# Single-residue changes in a minibinder against a leucine-rich repeat protein

The target is a leucine-rich repeat domain-containing protein.

Target sequence: MKKEGYLIDSKVVVGISEFRDFCDYGKIDGIIYLNFDGWGLESIPQEVFELKNLKSLSLEFNQITEIPKDISNLTSLKYLDVDYNQLTVLPEIIGEMRLLKSLGIMYNNISSLPISIKNLKNLKHIYLRGTKITQAPEFLKDWALDELTKTISPHIKKD

Starting binder sequence: QFFVAVVPYTEYSEELGMDLFAFRIHVYHDGEVYRRSVASPDENTAKQLVEEAIKQTIEEINQ

Backbone model:
């Protein structure tokens, strides 16, 4: 399948070359959604960590092996999706991403969650199917595990 | 205003013992992200499911 990048309303950037051009010309403040799914990335482009207003970062279906500590620079981030990558750990600094609502880590080689996850008071879901994590860790014992979807969440609540 | 990203992938079905045609769907609206997946052993059916999932997601958001 041919992968093409595009920019929609300067709020959604798809395509690494368009993104880098956008950064070079200084229009990063308006970027809210970034989707680099299926681009064969081995690492998160460094320029991503300059997006202070970014609310959603999707990096599904890549070959990323690490999430650097710079991820905490994304102080507005609500959605982080790194499903289908090659991650083995999540950095402890992720617990400083206080607006995070959703964390997708499915189909990675992750075997444990950092204890700092308990600090994420806005976190609703962690998607962990296809990881080595088969139950909620002890420090999240009051979180519910949905066995069907392999999702954990702090107290199952319905508005 | 809604923005949609659709990315194909392969999902293995243990129940059917085969790979399925699958699509990841992200619907972006008002600073939020709604994530869906659809899959089928038939490619044309999977594509129809994409259209249905998008419509349903938008309807749910508008409620």
């Amino acid at each position: 399948m041919k992968k093409e990048g595009y920019l929609i309303d300067s709020k959604v950037v798809v395509g690494i070359s368009e993104f880098r051009d956008f950064c070079d010309y200084g229009k990063i403040d308006g970027i809210i959604y970034l989707n680099f799914d299926g681009w064969g990335l081995e690492s998160i482009p460094q320029e991503v960590f300059e997006l202070k207003n970014l609310k959603s970062l999707s990096l599904e279906f890549n070959q990323i092996t690490e999430i650097p500590k710079d991820i905490s620079n994304l102080t507005s981030l609500k959605y982080l999706d790194v499903d289908y990558n090659q991650l083995t750990v999540l950095p402890e600094i992720i617990g400083e991403m206080r607006l995070l609502k959703s964390l997708g880590i499915m189909y990675n080689n992750i075997s444990s969650l950092p204890i700092s996850i308990k600090n994420l008071k806005n976190l609703k879901h962690i998607y962990l199917r296809g990881t080595k994590i088969t139950q909620a860790p002890e420090f999240l014992k009051d979180w519910a595990l949905d066995e069907l979807t392999k999702t954990i969440s702090p107290h199952i609540k319905k508005d | 205003q809604f923005f949609v990203a659709v990315v194909p992938y392969t999902e293995y079905s243990e129940e059917l013992g085969m790979d399925l045609f699958a699509f990841r769907i992200h619907v972006y609206h008002d600073g939020e992200v709604y994530r869906r997946s659809v899959a089928s052993p038939d490619e044309n059916t999977a594509k129809q499911l994409v259209e249905e999932a998008i419509k349903q997601t938008i309807e749910e958001i508008n409620q």

All structures and outcomes here are computed rather than measured, so real binding may differ.

## Trial 1: Y28N

The Y28N variant is predicted to bind far less tightly than the baseline, here the starting design. On the binder's second strand, Y28 rests against target Y33 and hydrogen-bonds to target N35. With asparagine, the binder cannot be placed reliably on the target. Asparagine can form hydrogen bonds, but it probably lacks the reach and broad surface needed to replace tyrosine. Y28 stays.

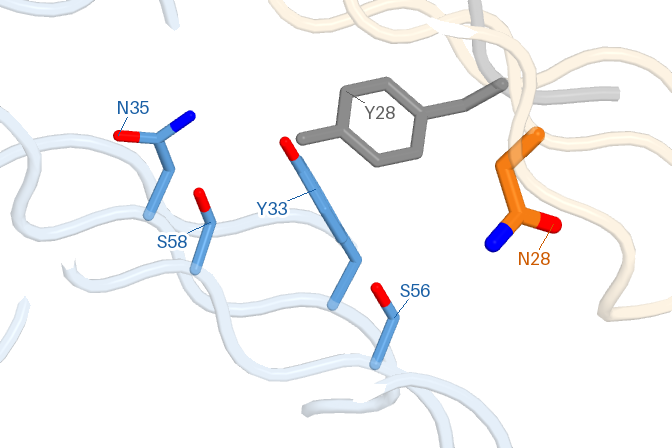
Y28N, with the old side chain in gray, the new one in orange and target Y33, N35, S56 and S58 in blue. In every panel, a dashed line is a polar contact in that particular model; the text goes by what most predictions agree on, which may be fewer bonds.

## Trial 2: H29Y

In the prediction, H29Y seems neutral for binding. Histidine at this second-strand position only grazes target Y33, and tyrosine does the same. Exchanging rings at the fringe of the interface apparently matters little, and the baseline keeps H29.

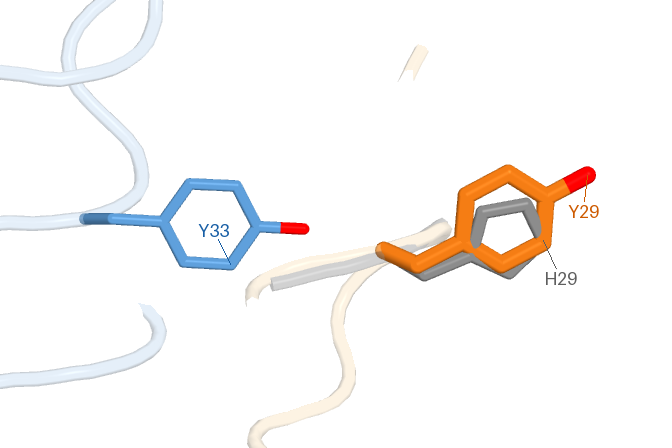
H29Y beside target Y33.

## Trial 3: E32F

Predicted binding strength for the E32F variant is far lower than for the baseline. E32, on the binder's third strand, forms salt bridges with target K78 and K101 and a hydrogen bond to target Y79. The variant has no dependable bound structure. Phenylalanine offers neither a negative charge nor a hydrogen-bonding group, so it would presumably leave these polar partners unmatched. E32 is retained.

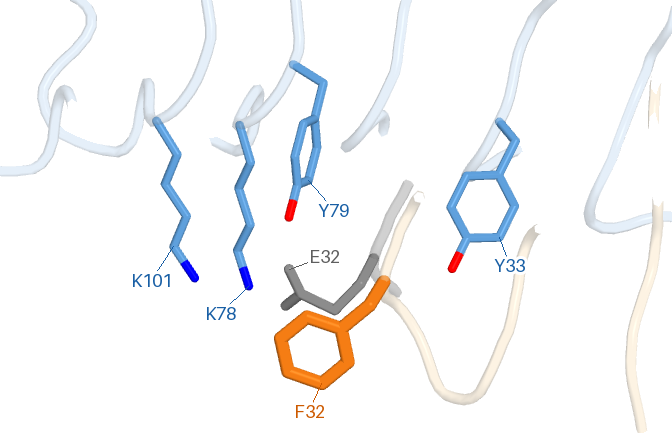
E32F with target Y33, K78, Y79 and K101.

## Trial 4: R24K

R24K is computed to be unfavorable for binding. On the second strand, binder R24 lies against target E60 and F61 and forms salt bridges with target E60 and D83. Lysine still touches E60 and F61 but makes neither bridge. Elsewhere, binder R35 loses its salt bridge to target D83, while binder Y28 gains contact with target V12.

Positive charge alone thus appears insufficient. Arginine's flat guanidinium group donates hydrogen bonds in several directions, which may let it span neighboring carboxylates as lysine's compact amino group cannot. The baseline is unchanged.

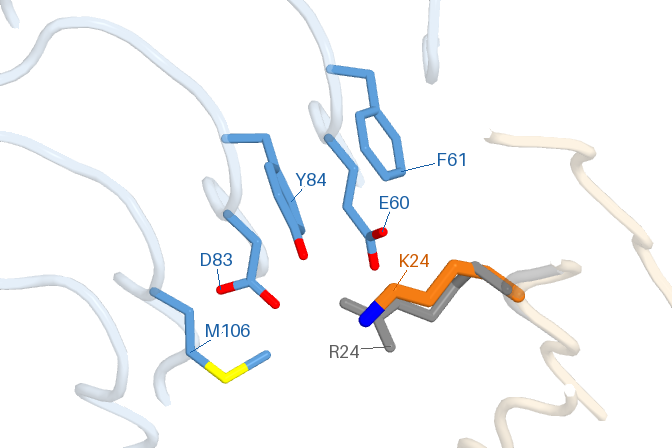
R24K among target E60, F61, D83, Y84 and M106.

## Trial 5: E32Q

Introduced into the binder, E32Q lowers the predicted affinity. Glutamine has nearly the shape of glutamate and could in principle still hydrogen-bond to target Y79, but it cannot form salt bridges with target K78 and K101. No trustworthy placement emerges to show what survives. So conservative a change suggests that the charge itself matters, and E32 stays.

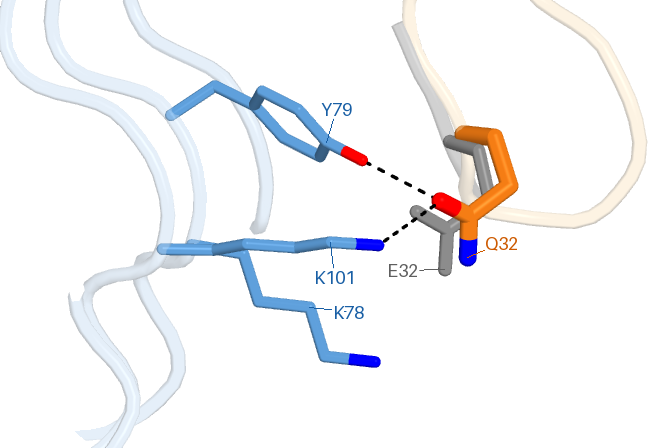
E32Q near target K78, Y79 and K101.

## Trial 6: R24H

The R24H variant is expected to bind less tightly than the baseline. Its position on the target is uncertain, so no new contacts can be assigned. Histidine is shorter than arginine and mostly uncharged at neutral pH, making it an unlikely partner for both target E60 and D83. Together with R24K, this points to a need for arginine's reach and charged head group. R24 remains.

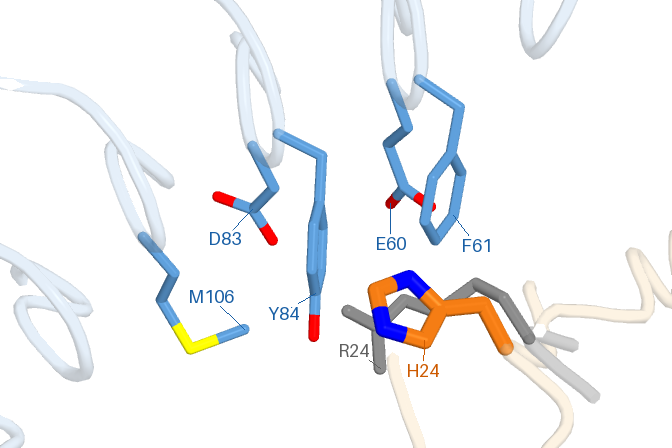
R24H with target E60, F61, D83, Y84 and M106.

## Trial 7: V33A

V33A seems to help binding in the prediction. Binder V33, on the third strand, leans on target Y79, and the smaller alanine preserves that contact. On the neighboring strand, binder H26 gains a hydrogen bond to target D37. Valine usually suits a strand better than alanine does, so the benefit more likely comes from fit: less bulk may let the sheet settle against the target. V33A enters the baseline.

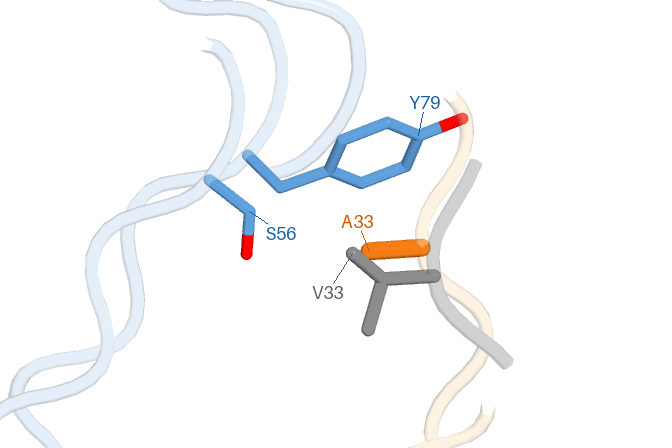
V33A beside target S56 and Y79.

## Trial 8: Y28W

Modelled binding strength for the Y28W variant is far below that of the new baseline. In this baseline, binder Y28 lies against target Y33, although its hydrogen bond to target N35 is not evident. Tryptophan yields no reliable bound arrangement. Its larger fused rings may not fit the space that tyrosine occupies, so being aromatic seems not to be enough. The change is dropped.

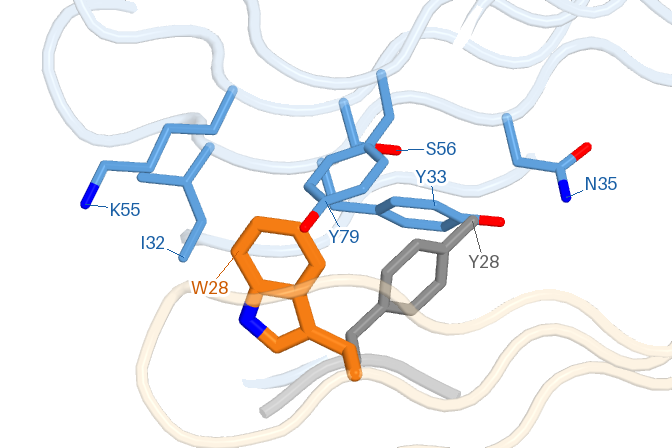
Y28W surrounded by target I32, Y33, N35, K55, S56 and Y79.

## Trial 9: Y28F

Y28F is predicted to be strongly unfavorable for binding. Phenylalanine retains the ring that meets target Y33 and lacks only the hydroxyl, yet the variant cannot be positioned with confidence. The baseline's contacts do not explain so large a loss. The hydrogen bond to target N35 in the starting design offers a tentative reason for the hydroxyl to matter. Y28 is kept.

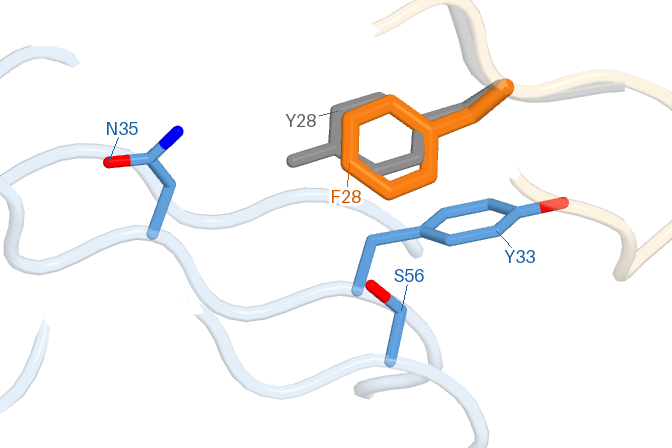
Y28F, with the variant laid onto the baseline's pose, near target Y33, N35 and S56.

## Trial 10: A5S

Introduced into the binder, A5S improves the computed affinity. Alanine at this first-strand position only brushes target N35. Serine hydrogen-bonds to N35 and also touches target Y6. Meanwhile, the backbone of binder D30 gains a hydrogen bond to target Y33, and binder H26 switches its hydrogen bond from target D37 to D81.

The added hydroxyl plausibly gives a nearby amide a partner at little cost in space, though the adjustments elsewhere may contribute. The baseline now carries A5S/V33A.

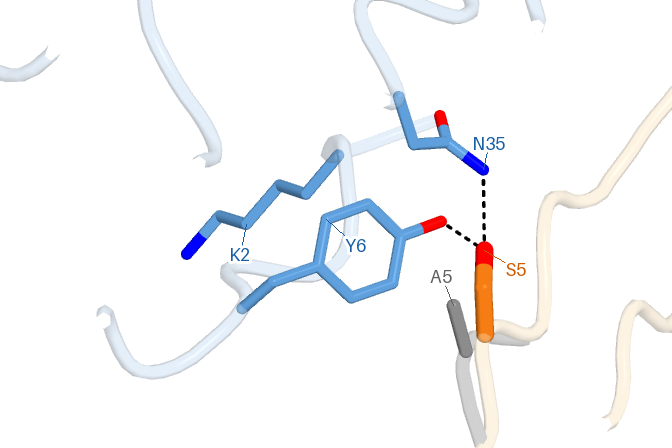
A5S with target K2, Y6 and N35.

## Trial 11: V7S

The V7S variant is expected to bind about as well as the baseline. Binder V7, on the first strand, sits against target D37 and F61. Serine keeps the contact with F61 and forms a hydrogen bond to D37. The new polar interaction may roughly offset the loss of nonpolar surface. With no clear gain, the change is not carried forward.

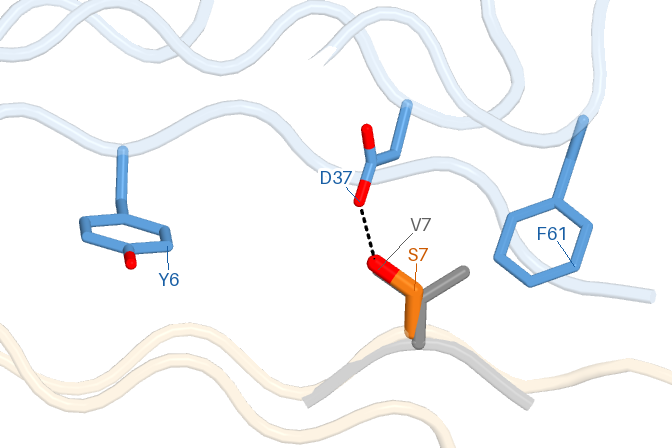
V7S near target Y6, D37 and F61.

## Trial 12: S37D

As modelled, S37D seems to hurt binding severely. Neither serine nor aspartate at this third-strand position makes a lasting contact with the target, so direct contacts do not explain the result. Elsewhere, binder R24, E32 and R35 lose their close packing with target F61, Y79 and D81, respectively, while binder F3 gains contact with target I8.

Aspartate is a poor strand former, and its charge may be unwelcome near an acidic target surface. Either effect could disturb the sheet's placement, but both are conjecture. S37 stays.

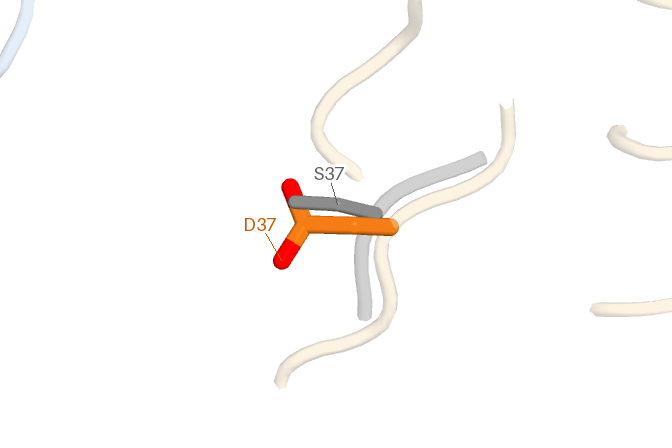
S37D, with no target residue close enough to be drawn.

## Trial 13: A33V

Binding strength for the A33V variant is predicted to be far lower than for the baseline. The restored valine touches target Y33 as well as target Y79, which alanine already reaches. However, binder R35, farther along the same strand, loses its salt bridge to target E60 and its packing against target D81.

This reversal agrees with trial 7. Extra bulk can add a local contact while apparently displacing more valuable ones nearby. A33 is retained.

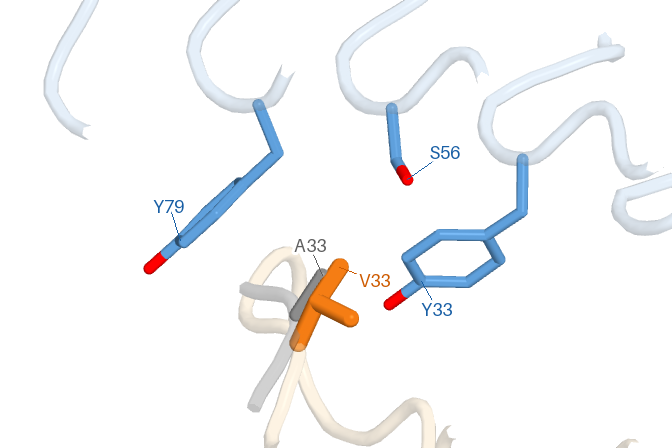
A33V with target Y33, S56 and Y79.

## Trial 14: E32R

E32R is computed to be highly unfavorable for binding. Binder E32 pairs with target K78 and K101, and it both lies against and hydrogen-bonds to target Y79. Arginine gives no credible bound structure, plausibly because it brings a positive charge toward the lysines. Phenylalanine, glutamine and arginine all remove the negative charge, and all fare worse. The baseline keeps E32.

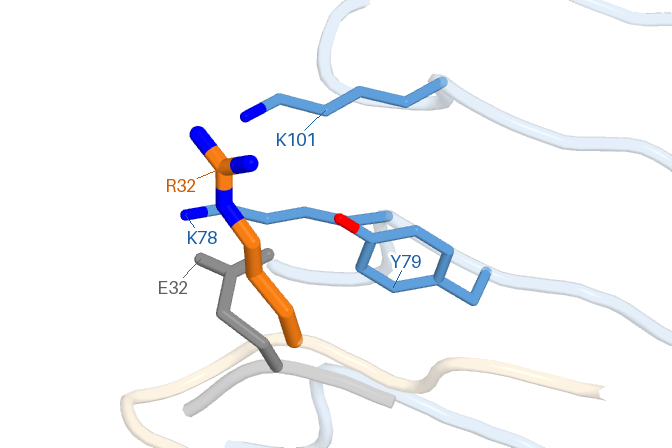
E32R beside target K78, Y79 and K101.

## Trial 15: V7F

Introduced into the binder, V7F raises the predicted affinity. Phenylalanine maintains valine's contacts with target D37 and F61 and extends to target G38, although binder R24 no longer rests against F61. The broad ring probably covers these target loops more fully. Since serine is neutral here, the position seems tolerant of a small side chain while having room to reward a larger one. V7F joins the baseline.

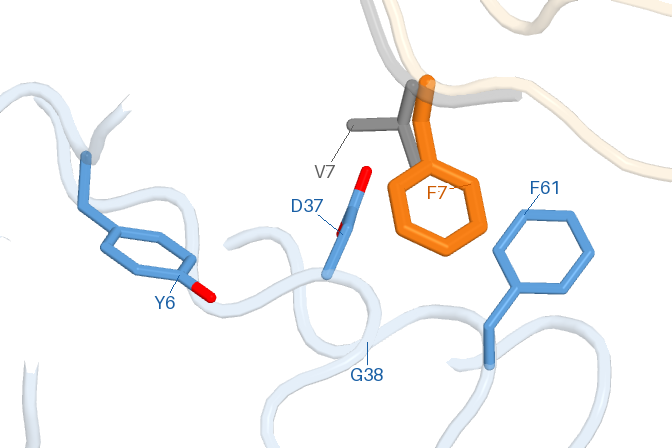
V7F with target Y6, D37, G38 and F61.

## Trial 16: Y28L

The Y28L variant is predicted to bind much less tightly than the baseline. Binder Y28 now nestles among target L7, Y33 and S56 and hydrogen-bonds to target N35. Leucine retains only the contact with Y33, and binder H26 loses a hydrogen bond to target E60. A branched aliphatic side chain apparently replaces neither the flat ring nor its polar tip. Y28 stays.

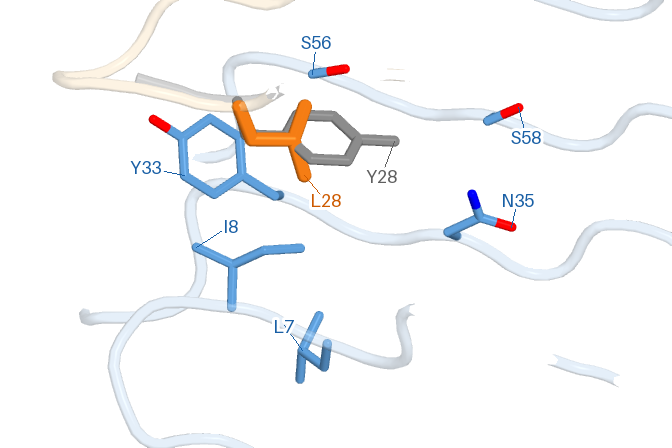
Y28L among target L7, I8, Y33, N35, S56 and S58.

## Trial 17: Y28F

On the present baseline, Y28F seems to hurt predicted binding greatly. This time the variant's contacts can be read. Phenylalanine still meets target Y33 and S56, touches target I32 in place of L7, and makes no hydrogen bond to target N35. Because the side chains differ only by a hydroxyl, that group probably helps to anchor and orient the ring, consistent with trial 9. The change is not kept.

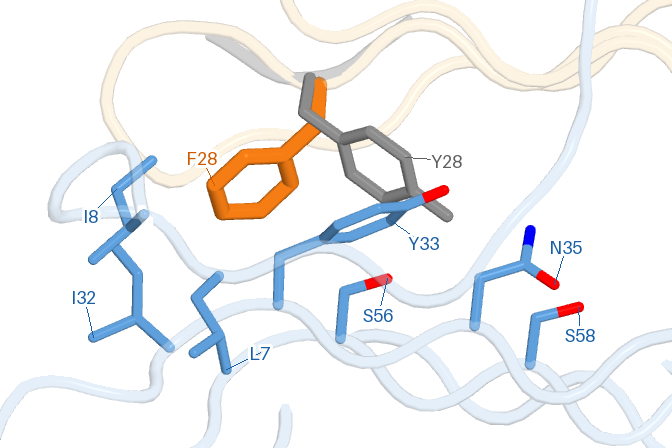
Y28F with target L7, I32, Y33, N35 and S56.

## The A5S/V7F/V33A design

The best design overall carries A5S/V7F/V33A. It is predicted to bind far better than the starting design, and its interface is modelled with confidence.

Final binder sequence: QFFVSVFPYTEYSEELGMDLFAFRIHVYHDGEAYRRSVASPDENTAKQLVEEAIKQTIEEINQ

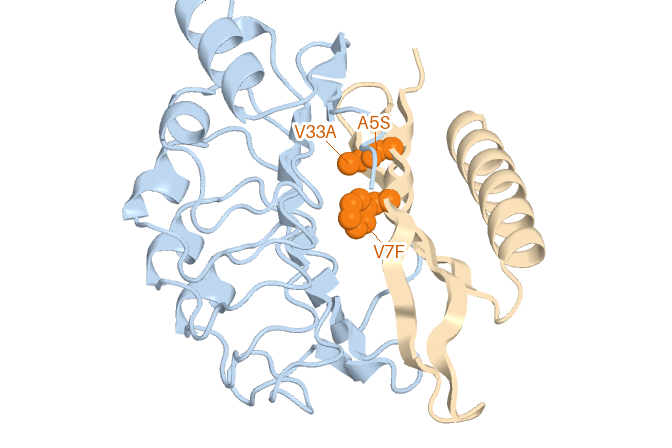
The whole final complex, with the target in pale blue, the binder in pale orange and the side chains changed by A5S/V7F/V33A as orange spheres.

## What this target wants from a binder

The predictions favor a three-stranded binder surface that matches the target's separate charged patches. Binder R24 and R35 face the acidic cluster of target E60, D81 and D83, supported by hydrogen bonds from binder H26. Binder E32 answers target K78 and K101 and also engages target Y79. At binder position 28, tyrosine is preferred over every alternative tried, apparently because its ring fits against target Y33 while its hydroxyl reaches target N35.

Around these anchors, the predictions favor a small hydrogen-bonding serine at binder position 5, a broad phenylalanine at position 7 against target D37, G38 and F61, and a small alanine at position 33 against target Y79. Binder F3 adds contact with target L7, binder Y9 meets target F61 and Y84, and the backbone of binder D30 and G31 hydrogen-bonds to target Y33. These supporting positions, like H26 and R35, are not varied in the trials, so their preferences remain untested.

On the binder, the predictions argue against replacing Y28, removing or reversing the charge of E32, exchanging R24 for lysine or histidine, restoring valine at position 33, and placing aspartate at position 37, even though that position has no lasting contact with the target.